# Reading the interface between a minibinder and an actinomycete monooxygenase

The target is an antibiotic biosynthesis monooxygenase from Actinomycetes. The site lies on a helical stretch of its surface and the adjoining loop and strand, and it mixes hydrophobic side chains with polar and charged ones.

Target sequence: MYEEVTMTGDAAAPGSAHALINRLTTKPGQRGRVVEILIESGRRFDDNPACLLYLVTEAADDPDVIWVTDLWTSRQEHQTALADPALRPYIEQAMPLLVGMPEQIPVRPVGGKTPLAGM

Starting minibinder, 91 residues: SRRRAIRRLLRRMAAEYEAGRYELETLEAFVREYAAILGISADRLLDIVRRKYASEPDKEFVHFLLYMFIQNSEGFTEEEAVDFLARLLGV

In silico complex, binder last:
């Protein structure tokens, strides 16, 4: 299939939507535990309409790498979620299991089959 | 650009974190550089970090939280930065 499609007319991303792609590297053998922490912490988003996507994925080719993809209705809503005191114990549990600091790749939502369509 | 300066600061913070350096003077230097990049006063941000540092026995955690703050506060006014840092650190 030749899927090279122009994004004009198909892109529906709001100008204020905020997306992040986070890369976490774990100590050997600890990826499963960090995944559990991330999923449990992420349950706080289940009833938050400002969180449009919170996807925890394991890198297929690196047993120590997790990619987390977030989509928020605005940067402010993401900041509010980040400042929630309930997050602190999950940060404390995950920190000793990580190598280095989480890397965040800033990205701009443009379009596609996404929760942003029809907003 | 401001975005590139913030990314350079974050890389240095990560390097200090990996080296196990969580001293107050190190964190204060990061706050001052952040404020200089944004063109805002560091004074209130320094006060917040100092208060958290004094009350939090886990200094590694303070460094980690400051990293998260800087990573997510590009382009803030002074008031926005002060408000967010106070909320994030719980001070």
């Amino acid at each position: 299939m030749y899927e090279e499609v122009t994004m004009t007319g198909d892109a529906a991303a709001p100008g204020s939507a905020h997306a992040l792609i986070n890369r976490l590297t774990t100590k050997p053998g600890q990826r499963g535990r960090v995944v559990e922490i991330l999923i449990e912490s992420g349950r706080r988003f289940d009833d938050n309409p400002a969180c449009l996507l919170y996807l925890v994925t394991e890198a297929a080719d690196d047993p120590d790498v997790i990619w987390v993809t977030d989509l928020w209705t605005s940067r402010q809503e993401h900041q509010t979620a980040l400042a929630d005191p309930a997050l602190r114990p999950y940060i404390e549990q995950a920190m000793p299991l990580l190598v280095g600091m989480p890397e965040q790749i800033p990205v701009r939502p443009v379009g596609g089959k996404t929760p942003l369509a029809g907003m | 650009s401001r975005r590139r300066a913030i990314r350079r600061l974050l890389r240095r913070m990560a390097a200090e974190y990996e080296a196990g350096r969580y001293e107050l003077e190190t964190l204060e230097a990061f706050v001052r550089e952040y404020a200089a990049i944004l063109g805002i006063s560091a004074d209130r941000l320094l006060d917040i970090v100092r208060r958290k540092y004094a009350s939090e026995p886990d200094k590694e955690f303070v460094h980690f939280l400051l990293y998260m703050f800087i990573q997510n506060s590009e382009g803030f006014t002074e008031e926005e930065a002060v408000d967010f840092l106070a909320r994030l650190l719980g001070v």

All structures here are predictions, and every verdict on binding comes from scoring those models, with nothing measured.

The binder's helix 4 crosses the site, meeting target Leu82, Ile91, Met95 and the stretch from Leu98 to Gln104. Helix 1 lies beside target Gly100 and Met101, while helix 5 and the loop before it face target Gln79 and Leu82. Edits are always in the binder. Each mutant is built on and compared with the reference, the best design so far, which is initially the starting sequence.

## Helix 4 and its flanking helices

What does Lys52Ala/Phe61Leu/Phe84Leu do to the starting design? Predicted affinity rises, and this mutant becomes the reference. Ala52 removes a positive charge from near target Arg88, plausibly easing repulsion. Leu61 keeps contact with target Glu92 and Met95, while binder Leu65 now reaches target Ile91. In helix 5, Leu84 lies against target Leu82 and Ala83 instead of Gln79. The edits come together, so none can take the credit alone.

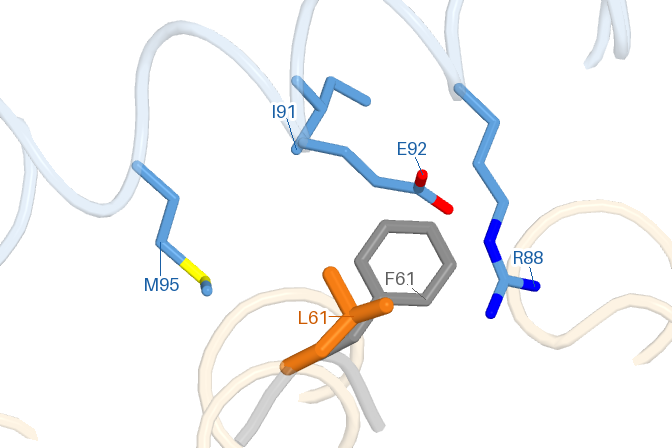
Phe61Leu beside target Arg88, Ile91, Glu92 and Met95, with the old side chain gray, the new one orange and target residues blue. These views use one predicted model apiece and draw its polar contacts as dashes; the text follows the consensus of the predictions, so the two can differ.

How does Arg87Trp, in helix 5, compare? It ranks far lower, and the reference stands. Both side chains touch target Ala83, and the only contact lost is a distant one, between binder Glu18 and target Gly100. The contacts do not explain so large a drop, though a bulky ring may suit this edge less well than a flexible, charged chain.

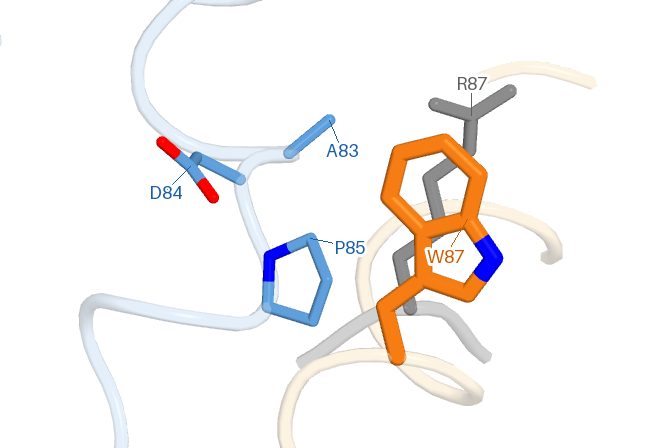
Arg87Trp with target Ala83, Asp84 and Pro85.

What follows from Glu56Gln/Phe64Trp/Leu89Trp? Predicted affinity falls sharply, so the edits are dropped. In the reference, binder Phe64 sits among target Ile91, Met95, Leu98, Met101 and Pro102. Tryptophan loses Leu98 despite being larger, which suggests a poorer fit to this hydrophobic patch. Target Arg88 also loses its salt bridge with binder Glu56 and its hydrogen bond to the backbone of binder residue 89.

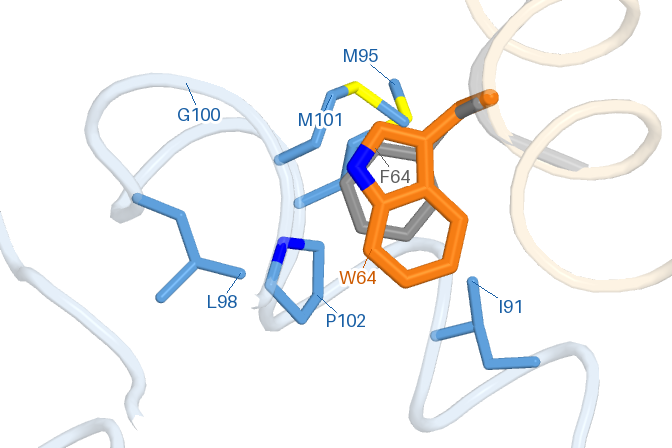
Phe64Trp among target Ile91, Met95, Leu98, Met101 and Pro102.

Where does Tyr17Met/Met68Val/Arg87Phe place? It is far inferior by the score and is set aside. In helix 1, Met17 still meets target Met101 but no longer Gly100. In helix 4, the short Val68 cannot reach target Ile91 as methionine does. Phe87 keeps target Ala83, but it is another aromatic ring where tryptophan alone proves costly, so the blame may be shared.

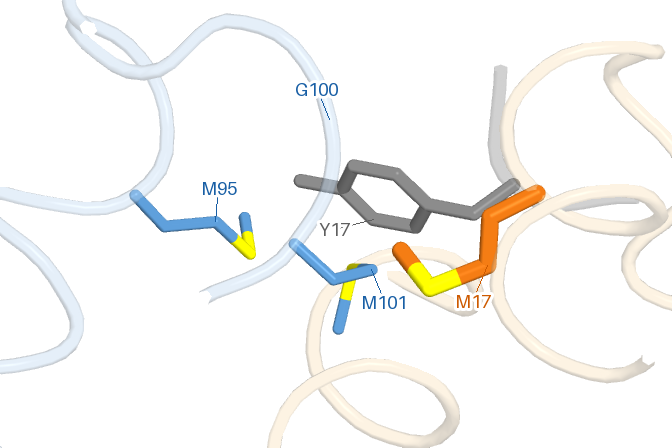
Tyr17Met with target Met95, Gly100 and Met101.

What is the effect of Phe64Leu/Asn72Phe/Glu80Asn? This mutant ranks much lower than the reference. Leu64 retains only target Met95 and Met101, leaving much of the hydrophobic patch untouched. At the end of helix 4, Phe72 lies against target His78, Leu82 and Gln104, but it cannot make asparagine's hydrogen bond to Gln104. Asn80 gives up only a marginal contact with target Gln76. New contacts from binder Glu74 to target Arg75 and Gln79 evidently do not compensate.

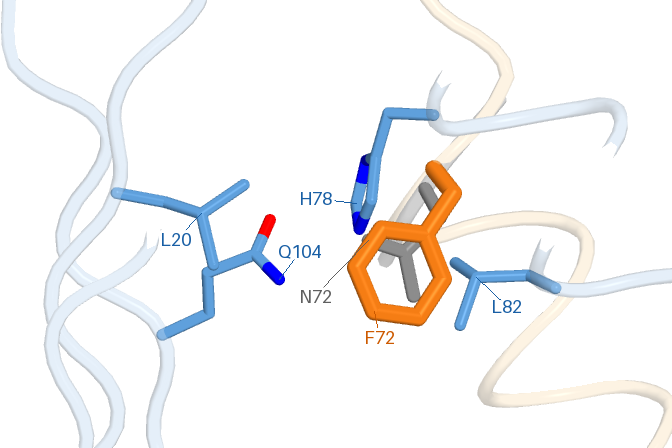
Asn72Phe with target Leu20, His78, Leu82 and Gln104.

## Along helix 4 and into the next loop

Does the loop edit Glu74Asp move the prediction? Predicted affinity is essentially unchanged, and Glu74 stays. Either acid only grazes target Arg75, so shortening the chain while keeping its charge alters little. Binder Asn72 loses contact with target His78 at no evident cost.

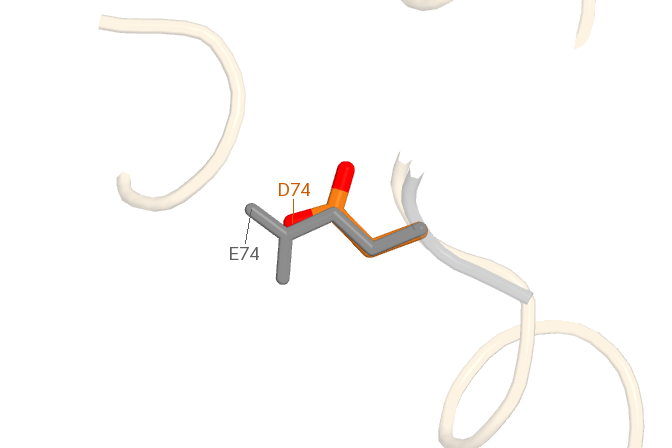
Glu74Asp, with no target residue close enough to be drawn.

How does Ala14Pro/Tyr67Asp/Asn72His fare? It is inferior by the score and is not kept. Asp67 still touches target Met101 but loses the hydrogen bond that tyrosine makes to the backbone of target Pro102, and it puts a charge beside a hydrophobic side chain. Pro14 also keeps Met101, although proline may strain helix 1. His72 preserves asparagine's contacts, including the bond to target Gln104, which points suspicion toward the other two edits.

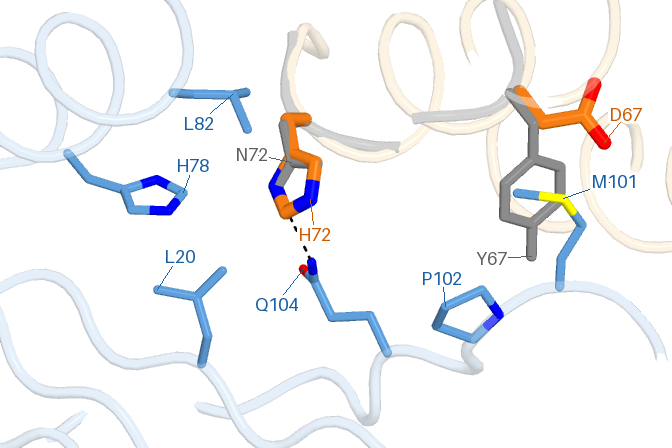
Asn72His and Tyr67Asp with target His78, Leu82, Met101, Pro102 and Gln104.

What happens with Phe64Met/Gln71His/Leu89Trp? The mutant ranks far below the reference. Met64 is hydrophobic but misses target Ile91 and Leu98. His71 trades glutamine's hydrogen bond to the target's Pro102 backbone for one to Gln104, and binder Asn72 loses its own bond to that residue. Trp89 again lacks the backbone bond to target Arg88. Both packing and polar pairing are disturbed, and their shares cannot be separated.

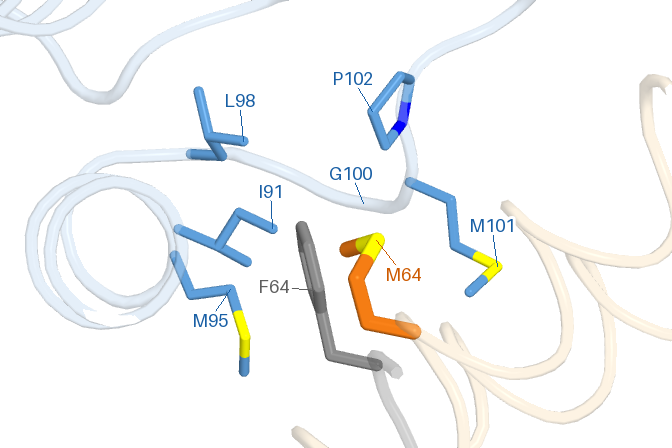
Phe64Met among target Ile91, Met95, Leu98, Met101 and Pro102.

What does the model make of Asp58Tyr/Leu65Trp/Gln71Ser? Predicted affinity falls steeply, and the reference holds. Ser71 is too short to keep the bond to the target's Pro102 backbone, and Tyr58 finds no stable partner. Trp65 keeps target Ile91 but loses Arg88. Nearby, binder Phe64 loses target Leu98, binder Met68 loses target Ile91, and the salt bridge from binder Glu56 disappears, as though the larger ring displaces its neighbours.

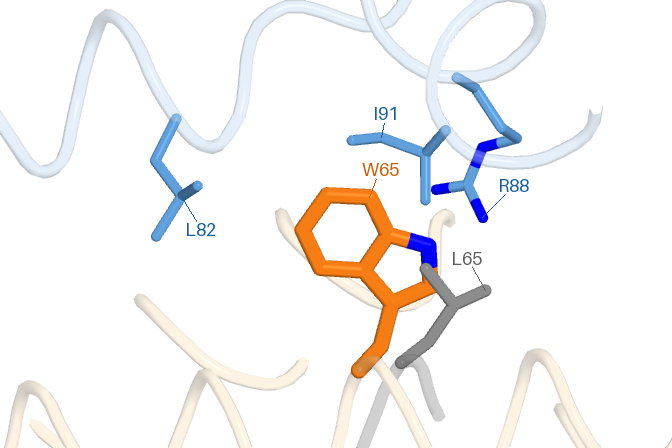
Leu65Trp with target Leu82, Arg88 and Ile91.

How does Asp58Glu/Phe64Val/Tyr67Asp come out? It is much inferior by the score and is discarded. The prediction cannot place this binder with confidence, so there are no new contacts to read. Asp58 is marginal in the reference, whereas Phe64 and Tyr67 together cover target Met101 and Pro102. Replacing both rings with short side chains is the likelier cause.

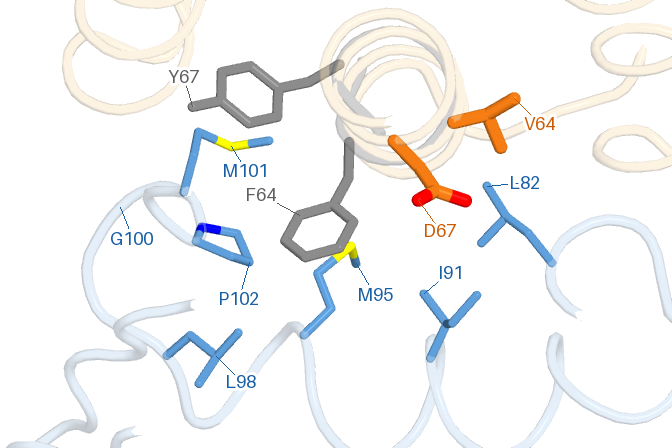
Phe64Val and Tyr67Asp, laid onto the reference's pose, with target Ile91, Met95, Leu98, Met101 and Pro102.

What about Glu60Met, early in helix 4? It ranks level with the reference, which keeps Glu60. Both side chains rest against target Met95. Glutamate's carbon chain apparently supplies the contact already, and a fully hydrophobic replacement adds nothing evident.

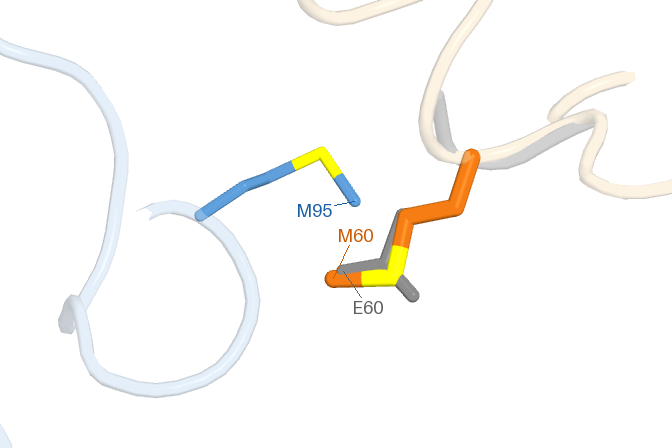
Glu60Met beside target Met95.

What does the loop edit Phe76Asp bring? It is superior by the score and becomes the new reference. Phenylalanine simply leans on target Gln79, whereas aspartate hydrogen-bonds to it and forms a salt bridge with target Arg75. The backbone of binder Asn72 also bonds to Gln79, and binder Met68 regains target Leu82, although binder Leu84 shifts from Leu82 and Ala83 to Gln79. This lone edit suggests that the polar rim prefers a hydrogen-bonding partner to a hydrophobic ring.

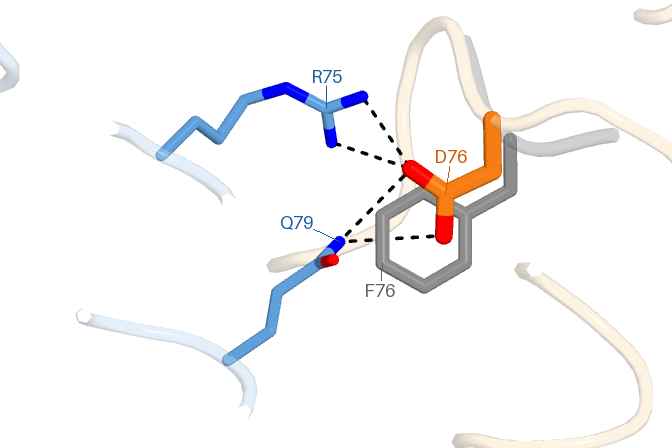
Phe76Asp with target Arg75 and Gln79.

## Helix 1 and the rim of the site

Does Arg3Asn, near the start of helix 1, matter? The mutant is comparable by the score, so it is not adopted. Arginine reaches target Pro106 and asparagine does not, which suggests that this outlying contact contributes little.

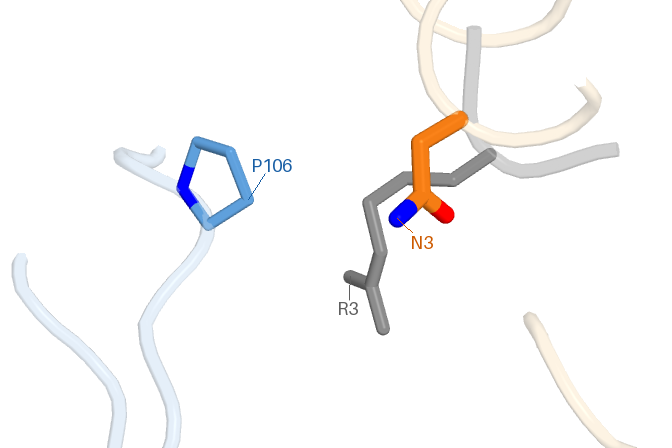
Arg3Asn near target Pro106.

Where does Arg3Ser/His63Phe/Leu84Phe land? It ranks higher, and all three edits pass into the reference. Phe84, the starting residue restored, spans target Gln79, Leu82 and Ala83, where leucine by now reaches only Gln79. Ser3 scarcely meets target Pro106, which binder Arg7 takes up, and residue 63 has no stable target contact before or after. Broader packing at 84 is the most visible explanation, but it is not isolated, and the earlier gain with leucine there also involves other edits.

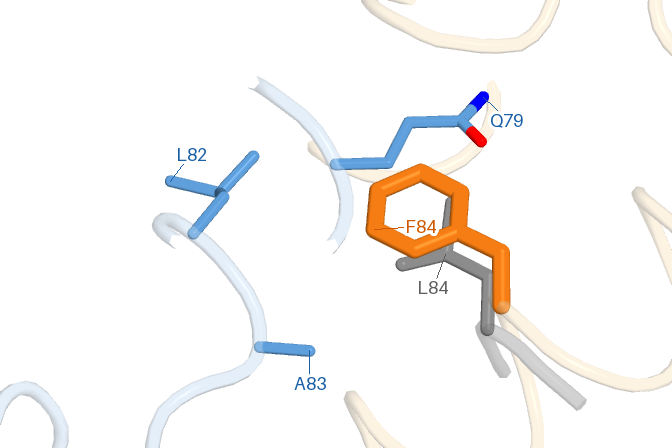
Leu84Phe with target Gln79, Leu82 and Ala83.

How does Arg7Tyr affect the result? Predicted affinity holds steady, and Arg7 remains. Tyrosine gives up the contact with target Pro106 and finds no other. As at binder position 3, touching this proline appears optional.

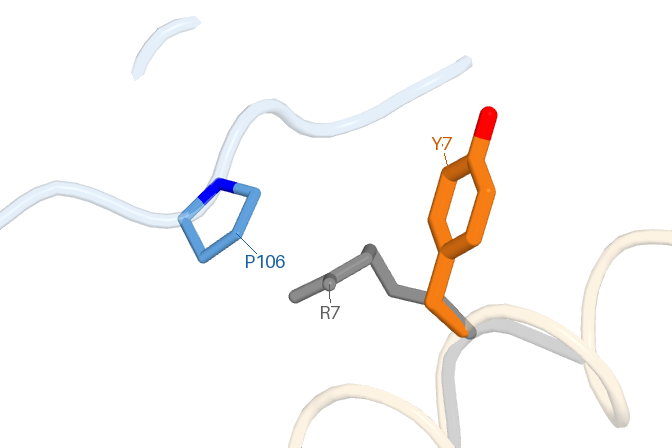
Arg7Tyr near target Pro106.

What comes of Tyr17Ile/Glu18Gln/Asn72Gln? Predicted affinity falls, and the edits are left behind. Ile17 keeps target Met101, but neither it nor Gln18 holds target Gly100, loosening helix 1's contact with that loop. Gln72, one carbon longer than asparagine, hydrogen-bonds to target His78 instead of Gln104. Binder Phe84 also loses target Leu82, so several small losses may add up.

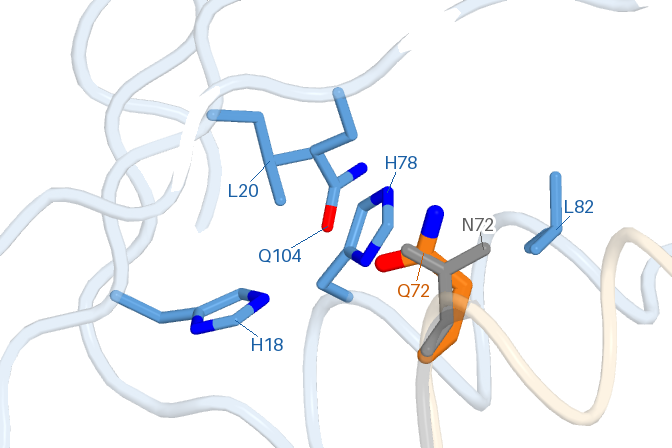
Asn72Gln with target His18, Leu20, His78, Leu82 and Gln104.

How does Glu60Gly/Asp76Leu/Phe84Pro compare? It ranks lower, leaving the reference in place. Leu76 touches target Gln79 but can form neither aspartate's hydrogen bond nor its salt bridge to target Arg75. Pro84 loses nearly all of phenylalanine's packing, and Gly60 hardly reaches target Met95. Glycine and proline may also destabilize their helices.

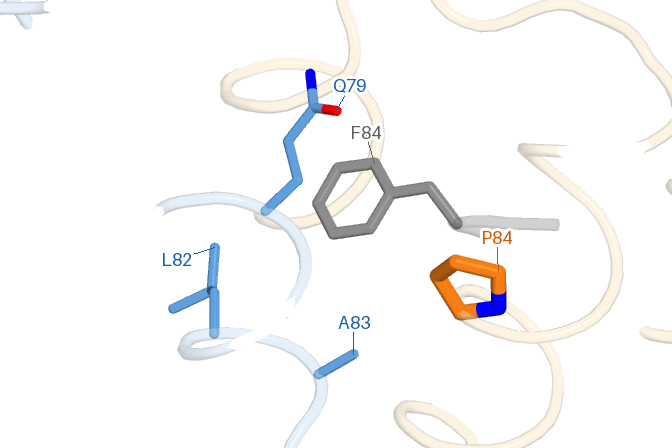
Phe84Pro with target Gln79, Leu82 and Ala83.

What is the result of Glu56Lys/Asp76Ser/Arg87Lys? The mutant ties with the reference and is not carried forward. Ser76 hydrogen-bonds to both target Arg75 and Gln79, so polar pairing may suffice without a charge. Lys87 stays flexible and positive, though it only brushes the target. Lys56 turns a salt bridge with target Arg88 into a like-charge approach. Either that bridge matters little, or new hydrogen bonds from binder Glu80 to target Gln76 and from the binder's Leu88 backbone to target Arg88 offset its loss.

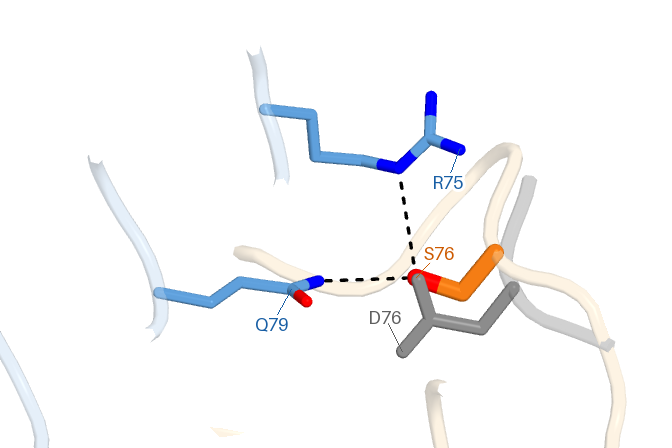
Asp76Ser with target Arg75 and Gln79.

What does Asn72Tyr/Phe84Gln/Leu88Val produce? It is inferior by the score, and the reference is unchanged. Tyr72 keeps target His78 and Leu82 but loses the hydrogen bonds to Gln79 and Gln104. Binder Gln84, Val88 and Met68 all lose target Leu82. Exposing that leucine while breaking the neighbouring bonds plausibly explains the decline.

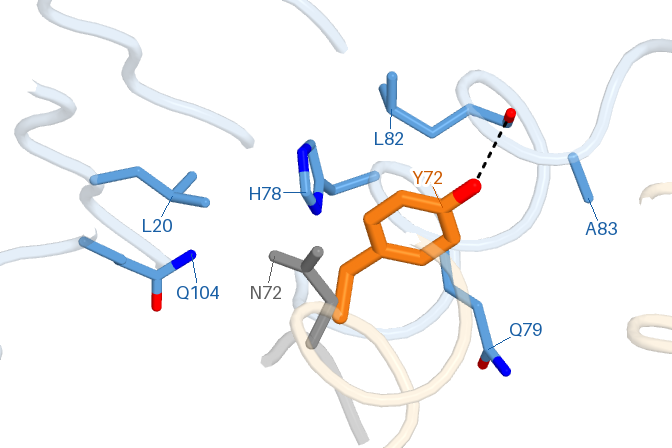
Asn72Tyr with target His78, Gln79, Leu82, Ala83 and Gln104.

## The interface as a whole

The best design overall carries Arg3Ser/Lys52Ala/Phe61Leu/His63Phe/Phe76Asp, with position 84 back at phenylalanine. It ranks far higher than the starting design, and its interface is predicted with confidence.

Final sequence: SRSRAIRRLLRRMAAEYEAGRYELETLEAFVREYAAILGISADRLLDIVRRAYASEPDKELVFFLLYMFIQNSEGDTEEEAVDFLARLLGV

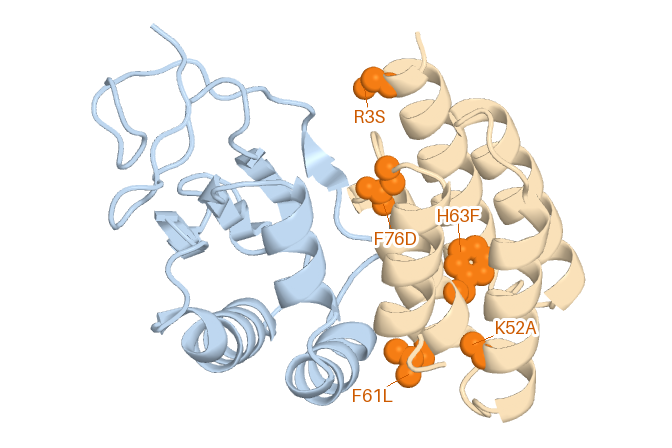
The final complex, with the target pale blue, the binder pale orange and side chains that differ from the start as orange spheres.

The predictions favor a closely fitted hydrophobic centre on helix 4. Binder Phe64 covers the target patch of Ile91, Met95, Leu98, Met101 and Pro102, supported by aliphatic side chains at 61, 65 and 68. Every mutant that replaces Phe64, with something larger or smaller, ranks far lower, although each carries other edits too. Binder Tyr17 and Tyr67 flank target Met101, while binder Phe84 and Leu88 cover target Leu82.

Around that centre, the models favor polar groups of the right reach: binder Tyr67 and Gln71 for the target's Pro102 backbone, and binder Asn72 for target Gln104. The clearest single-edit gain is at binder position 76, where a small polar residue, aspartate or apparently serine, pairs with target Arg75 and Gln79. Binder position 87 does best with a flexible, positive chain.

The predictions argue against aromatic rings at 87 and hydrophobic residues at 76. With less certainty, since these edits come in groups, they also disfavor tryptophan at 64 or 65, short side chains at 67, 68 or 71, and proline within the contacting helices. Binder positions 3, 7, 60 and 74 tolerate the single edits tried, with no predicted gain.